Designing a minibinder against HigA

A methionine lay in the middle of the site, on a helix that also presented lysines, alanines and an arginine. It belonged to our target, killer suppression protein HigA. The structures and binding effects described here were all computed, and none was measured in a laboratory.

The target sequence: MDIDFRKRKLEKTFNAQSELLKAYGAPMAKAIMKRMAVLRAARDLGQVPVTPPERRHQLADDRDEQYAVDLAHPKRLIFEVNHDPIPRHEDGGIDLTKVTAITIVEVVDYH

The starting binder, 70 residues long: NELEKLRKKMEKLIKEGEKALKEDGEAYAKAYEKLAKQFPGIPAGKEGSKDPKALAFFIEVLKDMLKDLQ

Backbone model:
């Protein structure tokens, strides 16, 4: 998929192995590199696994219509759909098979 | 299918990287840059390093990812 970033600092960090290692340490840098490879290689969001290790899932409440994949415990990678308009089924749910561009939002702790 | 193509790519990159780790000198930085351009987890760029540890870590990531994709 096409990947953009909400912040330029996050983009610079994610685009370099040495920067990932410096910011997050080795276990987390490895996890980020693996997840980014799957996200970039997938044709659409529907191809990103809901199973381990990714466990892709939709978020709710204050992160409504955002998505997460697992990193190394306790971190998750948060991203959102980068389409205008957002592709939807008739019921209003996001049509994942038509999501081909996403925005990386942040790395957060899993509660 | 796209994840199958990714798996095959990881196998190729691991073989090339392990061969490059047996070499000395500036070969590490050039090997890292060549392999990193083919790996979708890091966009193409000038992130090469003369440090053999950078190439070794990259290969470790590829091997770990290959296990995940099986």
């Amino acid at each position: 998929m096409d990947i953009d970033f909400r912040k330029r600092k996050l983009e610079k960090t994610f685009n370099a192995q040495s920067e990932l290692l410096k910011a997050y340490g080795a276990p987390m840098a490895k996890a980020i590199m693996k997840r980014m490879a799957v996200l970039r290689a997938a044709r659409d969001l529907g191809q990103v696994p809901v199973t381990p290790p990714e466990r892709r899932h939709q978020l709710a409440d204050d992160r409504d219509e955002q998505y997460a994949v697992d990193l190394a415990h306790p971190k998750r990678l948060i991203f959102e759909v980068n389409h205008d308009p957002i592709p939807r089924h008739e019921d209003g749910g996001i049509d994942l098979t038509k999501v081909t561009a996403i925005t990386i939002v942040e790395v957060v702790d899993y509660h | 299918n796209e994840l199958e193509k990714l798996r095959k790519k990881m196998e190729k990159l691991i073989k090339e990287g392990e061969k490059a780790l047996k070499e000395d000198g500036e070969a590490y930085a050039k090997a890292y840059e060549k392999l990193a351009k083919q790996f979708p987890g890091i966009p193409a760029g000038k992130e090469g390093s003369k440090d053999p540890k950078a190439l070794a870590f990259f290969i470790e990531v590829l091997k770990d990812m290959l296990k995940d994709l099986q």

That methionine was the target's Met33, and the binder covered it with a loop and with helix 4. Helix 4 also reached the target's Gln17, Lys30 and Lys34, while helix 1 touched the target's Ala41. Each round made replacements in the best design so far and was compared with it.

Round 1. Pro43Gly, in the binder's loop, was predicted to weaken binding. The proline had rested against the target's Asn15 and Arg40. Glycine instead made backbone hydrogen bonds with the target's Phe14 and Gln17, but the neighbouring binder Gly41 lost its bond to Arg40. A more flexible loop may have traded away a useful arrangement. We kept the starting design.

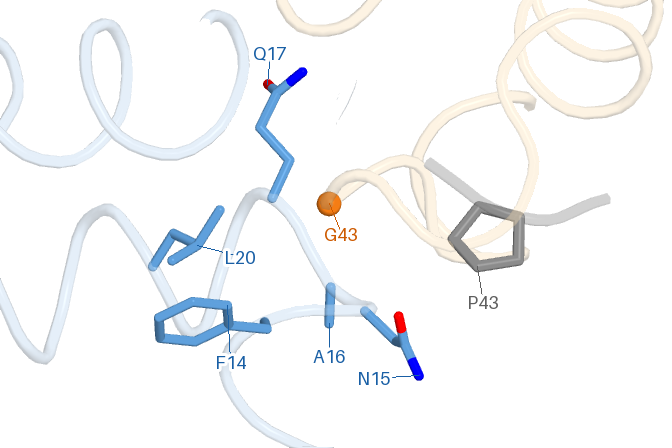
Pro43Gly near target Phe14, Asn15 and Gln17, with the old binder laid onto the new pose, the old side chain gray, the new one orange and target residues blue. These views use one predicted model apiece and draw its polar contacts as dashes; the text follows the consensus of the predictions, so the two can differ.

Round 2. With Glu2Gln, in helix 1, predicted affinity decreased. Glutamate had only grazed the target's Ala41, Arg43 and Gln47. Glutamine settled against Arg43, but it lacked the charge to attract it, and the binder's loop lost its hydrogen bond to the target's Arg40. Either might have mattered, and the replacement was dropped.

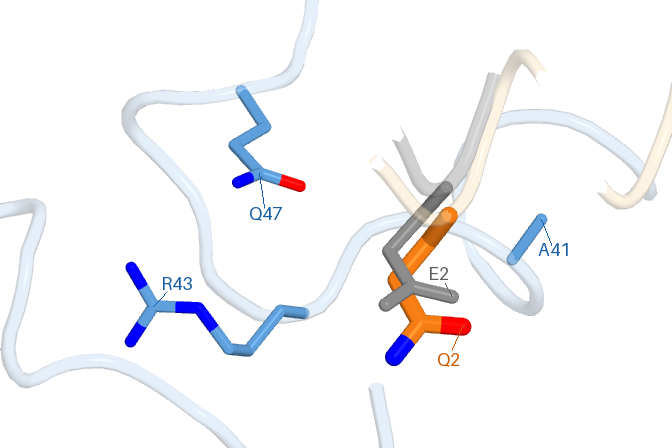
Glu2Gln beside target Ala41, Arg43 and Gln47.

Round 3. Leu3Phe and Val61Asn together came out far behind in the prediction, with no reliable pose. Binder Leu3, in helix 1, had been peripheral, whereas Val61, in helix 4, had lain against the target's Lys30 and Met33. A polar amide on that greasy surface was a plausible cause, though the bulky phenylalanine could not be excluded. Neither was kept.

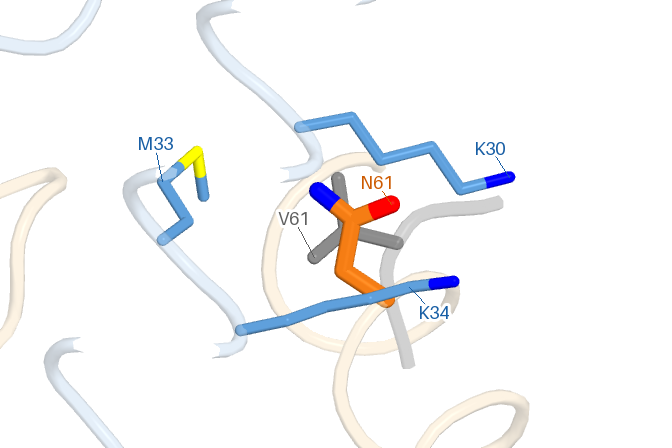
Val61Asn with target Lys30, Met33 and Lys34.

Round 4. Leu6Phe, in helix 1, was inferior by the score. Leucine had touched the target's Ala41, and the ring reached Ala37 as well. However, the binder's Phe39 and Pro40 both came off Ala37, suggesting that the larger side chain displaced its own loop. Leucine stayed.

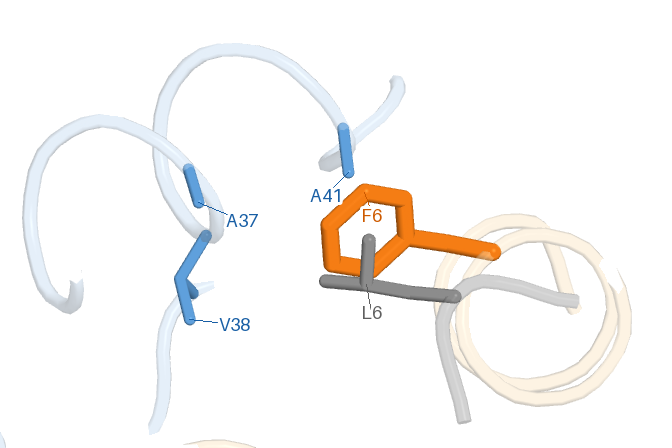
Leu6Phe facing target Ala37, Val38 and Ala41.

Round 5. Ala54Lys, in helix 4, was predicted to strengthen binding. Both residues made a backbone hydrogen bond to the target's Gln17, and the binder's Glu47 actually lost touch with the target's Ala16, so the contacts did not explain the gain. This became the best design so far.

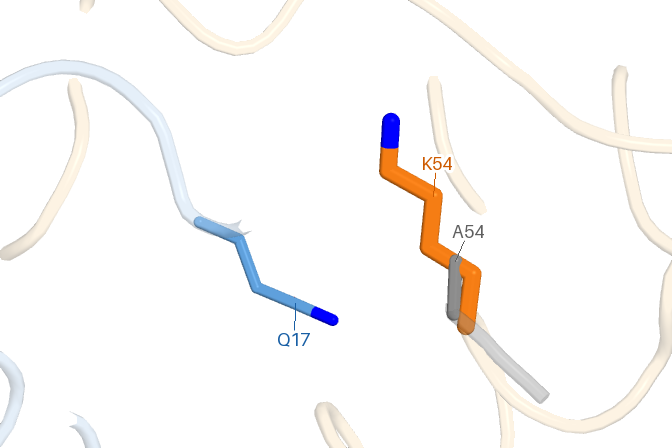
Ala54Lys next to target Gln17.

Round 6. When Glu2Gln was made in this new background, the modelled interface deteriorated sharply. Like glutamate, the glutamine merely brushed the target's Ala41, Arg43 and Gln47. The losses lay in the binder's loop, where Phe39 left the target's Met33 and Pro40 left Ala37 and Arg40. The link to so distant a replacement was unclear, and it was discarded.

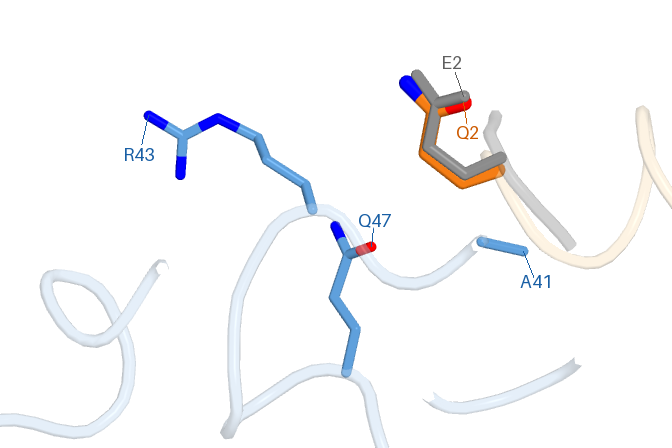
Glu2Gln near target Ala41, Arg43 and Gln47.

Round 7. Gly41Thr, in the binder's loop, brought a large decrease in predicted affinity. Glycine's backbone had bonded to the target's Arg40, while threonine found no lasting partner. Nearby loop residues also lost the target's Met33 and Ala37. In this pose, the loop apparently could not accommodate a branched side chain, so glycine remained.

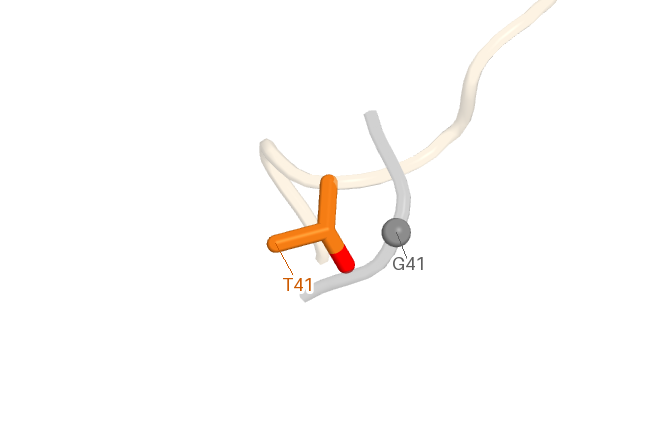
Gly41Thr, with the old binder laid onto the new pose and no target residue close enough to draw.

Round 8. The pair Pro43Gly and Lys54Ile was far inferior by the score. Isoleucine kept the backbone bond to the target's Gln17 and added side-chain contact with it. Glycine also bonded to Gln17 but gave up the proline's contact with the target's Arg40, and the binder's Tyr32 lost Gln17 altogether. Round 1 cast suspicion on the glycine, but the effects were not separated. Both were dropped.

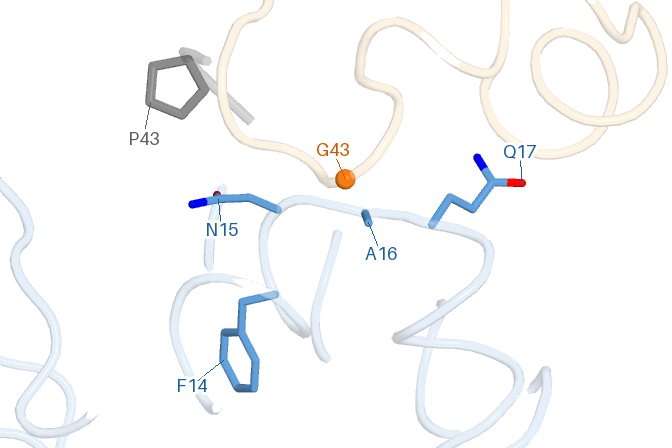
Pro43Gly near target Phe14, Asn15 and Gln17, with the old binder laid onto the new pose.

Round 9. Leu3Val, Leu6Ala and Phe57Lys were together predicted to weaken binding greatly, and no trustworthy pose emerged. Binder Phe57, in helix 4, had covered the target's Gln17, Leu21, Ala26 and Lys30. Lysine there would put a positive charge beside Lys30, while the other replacements trimmed nonpolar side chains in helix 1. Any could have contributed, and we retained the round 5 design.

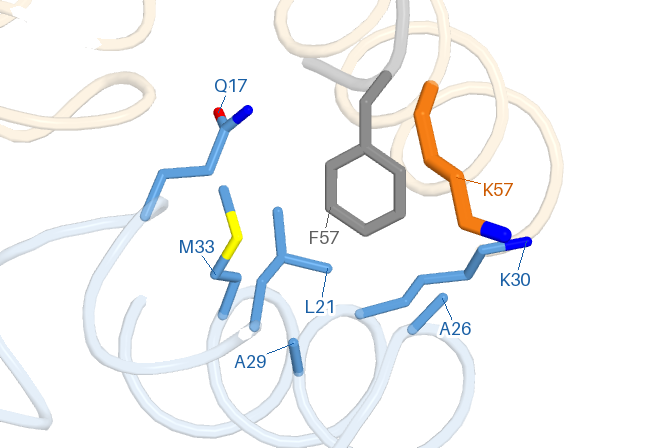
Phe57Lys among target Gln17, Leu21, Ala26 and Lys30, with the variant laid onto the earlier design's pose.

Round 10. With Glu2Gln, Lys5Glu and Met65Val, the modelled interface improved. Binder Lys5, in helix 1, had lacked a steady partner, but glutamate formed a salt bridge with the target's Arg43 and a hydrogen bond with Gln47. The pose shifted, bringing binder Leu6 onto the target's Ala42 and Gln47 and letting binder Lys9 bond to the backbone of Ala41. In helix 4, Val65 kept the methionine's contact with the target's Lys34 but not Ala37. Gln2 remained marginal, and binder Tyr32 left the target's Gln17. The charge reversal was the most appealing explanation, though it was not isolated. All three replacements were carried forward.

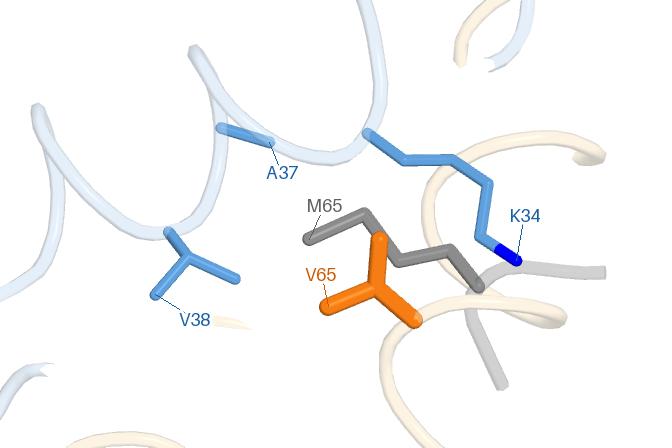
Met65Val with target Lys34, Ala37 and Val38.

Round 11. Predicted affinity fell steeply with Met10Glu, in helix 1. Methionine had nestled against the target's Ala37 and Val38, which glutamate hardly reached, and binder Glu5 lost its salt bridge to the target's Arg43. That nonpolar patch probably offered nothing to repay stripping water from a carboxylate. Methionine stayed.

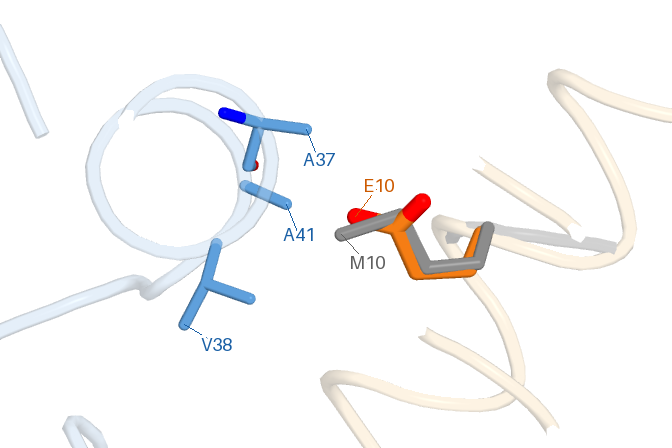
Met10Glu facing target Ala37, Val38 and Ala41.

Round 12. Leu6Ser, Pro40Phe and Lys54Ser came out behind in the prediction. Ser6 bonded to the backbone of the target's Ala41 but lost leucine's reach to Ala42 and Gln47. In the loop, Phe40 found the target's Met33, while Ser54 nearly let go of Gln17. Binder Glu5 and Lys9 also lost their polar links. The new contacts seemingly did not cover these losses, and the set was dropped.

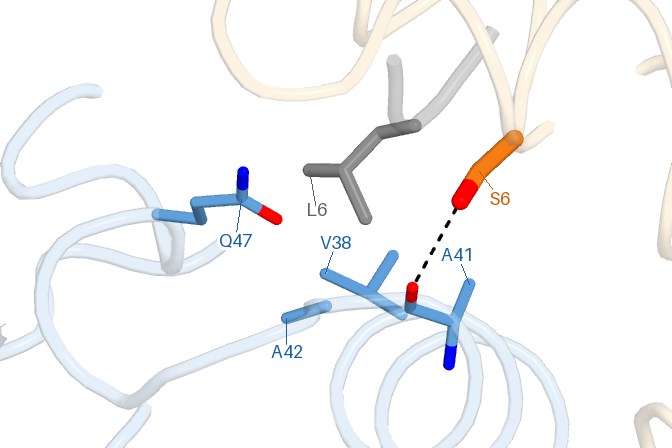
Leu6Ser beside target Ala41, Ala42 and Gln47.

Round 13. Pro43Gly with Ser49Glu left predicted affinity about the same. Binder position 49, in helix 3, had no stable target contact either way. Proline, which in this pose touched the target's Met33 and bonded to the Gln17 backbone, gave way to a glycine that only skimmed Asn15 and Gln17. Binder Pro40 gained contact with the target's Arg40, perhaps compensating. Neither replacement was adopted.

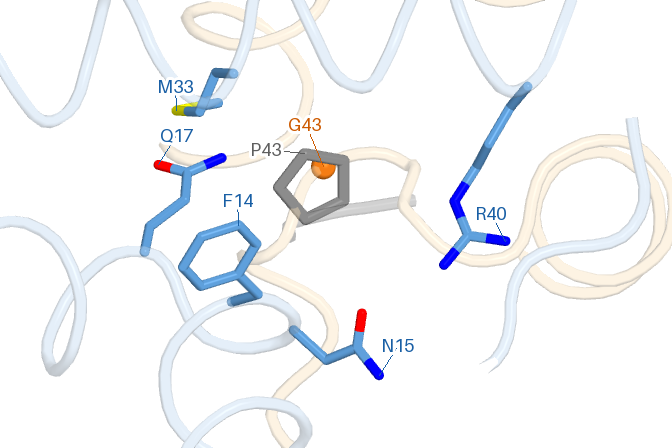
Pro43Gly near target Asn15, Gln17, Met33 and Arg40.

Round 14. Leu3Ile was level by the score. Leucine had just reached the target's Pro49, and isoleucine made no consistent contact. This edge of helix 1 seemed to contribute little directly, and leucine was retained.

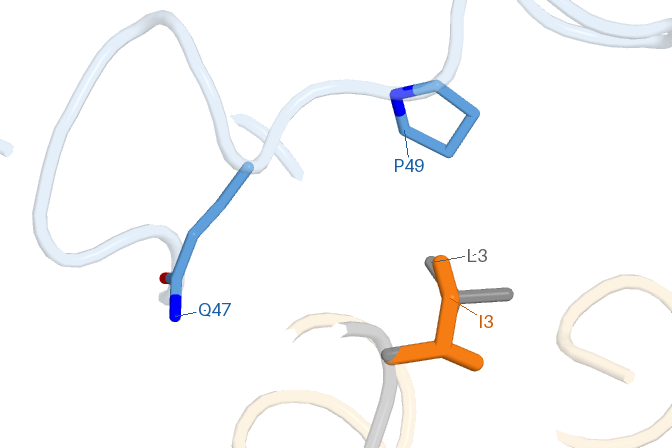
Leu3Ile near target Gln47 and Pro49.

Round 15. Lys9Tyr, in helix 1, made no real difference to the prediction. Tyrosine still leaned on the target's Ala41 but lacked the lysine's hydrogen bond to its backbone. That bond therefore looked dispensable, or else the ring made up for it. The round 10 design stood.

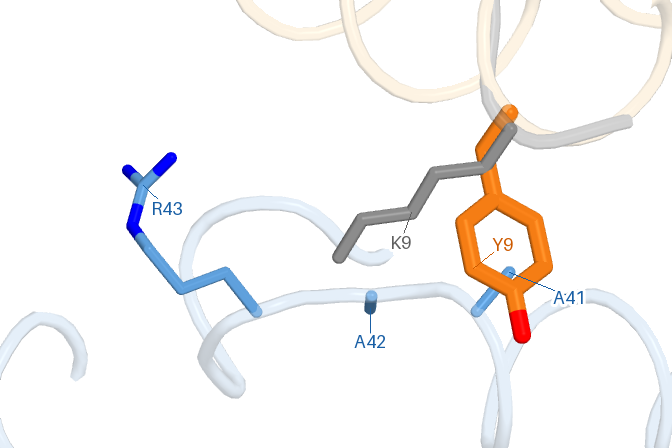
Lys9Tyr with target Ala41, Ala42 and Arg43.

Round 16. With Gly41Thr and Lys54Ile, predicted affinity increased. Threonine gave up glycine's backbone bond to the target's Arg40 but rested on Ala37, and binder Pro43 moved against Arg40. Isoleucine kept lysine's contact with the target's Gln17 and added a backbone hydrogen bond to it. Each replacement had appeared in a losing design before, so the shifted pose, or their pairing, may have made them useful. Both entered the best design so far.

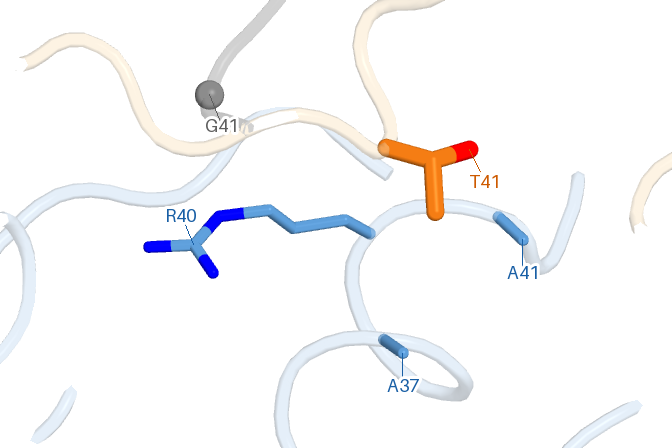
Gly41Thr near target Ala37, Arg40 and Ala41, with the old binder laid onto the new pose.

Round 17. Met10Asp was predicted to weaken binding severely. The short aspartate lost methionine's hold on the target's Ala37 and Val38, and binder Glu5 came away from the target's Arg43 and Gln47. As with glutamate, an acid here seemed to unseat helix 1. We kept methionine.

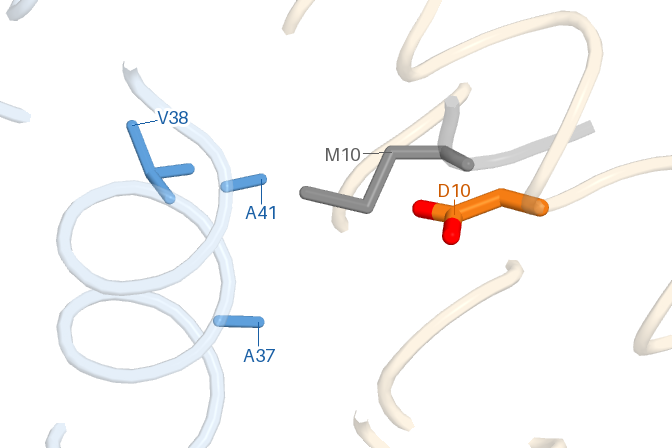
Met10Asp facing target Ala37, Val38 and Ala41.

Round 18. The modelled interface deteriorated with Leu3Pro, Pro43Tyr and Val61Ala. Pro3, a poor helix former, made no firm contact. Tyr43 abandoned the target's Asn15 and Arg40 and only grazed Gln17, while Ala61 kept the target's Met33 but no longer reached Lys34. Binder Glu5 also lost its salt bridge. The loss could not be assigned to one replacement, and none was kept.

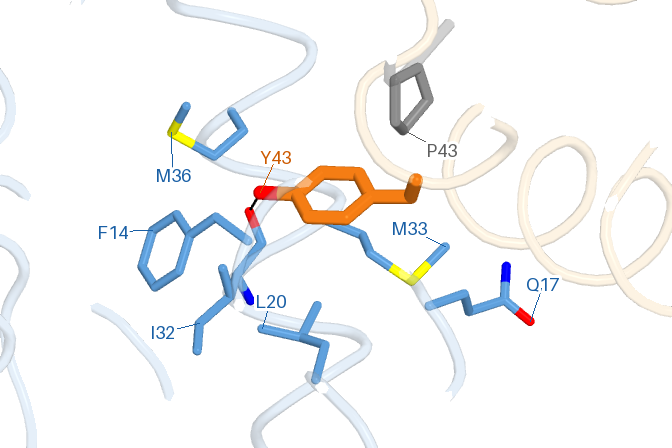
Pro43Tyr near target Phe14, Gln17 and Met33, with the old binder laid onto the new pose.

The best design overall came from round 16. It carried Glu2Gln, Lys5Glu, Gly41Thr, Ala54Ile and Met65Val, had a confidently modelled interface, and came out far ahead of the start in the prediction.

Its sequence: NQLEELRKKMEKLIKEGEKALKEDGEAYAKAYEKLAKQFPTIPAGKEGSKDPKILAFFIEVLKDVLKDLQ

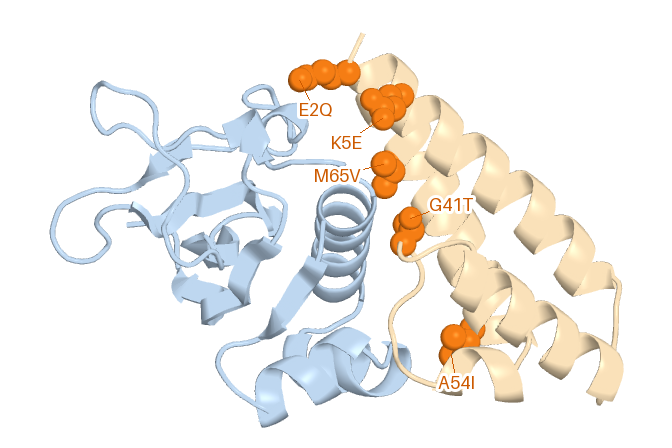
The final complex, with the target pale blue, the binder pale orange and side chains that differ from the start as orange spheres.

What, then, did this target want? The predictions favored a nonpolar centre, with binder Met10 on the target's Ala37 and Val38, Leu6 on Ala41 and Ala42, and Phe57 and Val61 over Met33. Around it, the favored design set acids against the target's positive charges: Glu5 at Arg43, Asp64 at Lys30 and Asp68 at Lys34, although none was tested alone. It held the target's Gln17 with binder Ile54 and Glu47, and Asn15 and Arg40 with Pro43.

The predictions argued most clearly against acids at binder position 10, and also against phenylalanine at 6. Polar or charged residues at 57 and 61 were suspect, but appeared only alongside other replacements. Positions 3 and 9 tolerated some change, while Gln2 and Thr41 were favored only in combination, so replacements like these needed judging in the design that would carry them.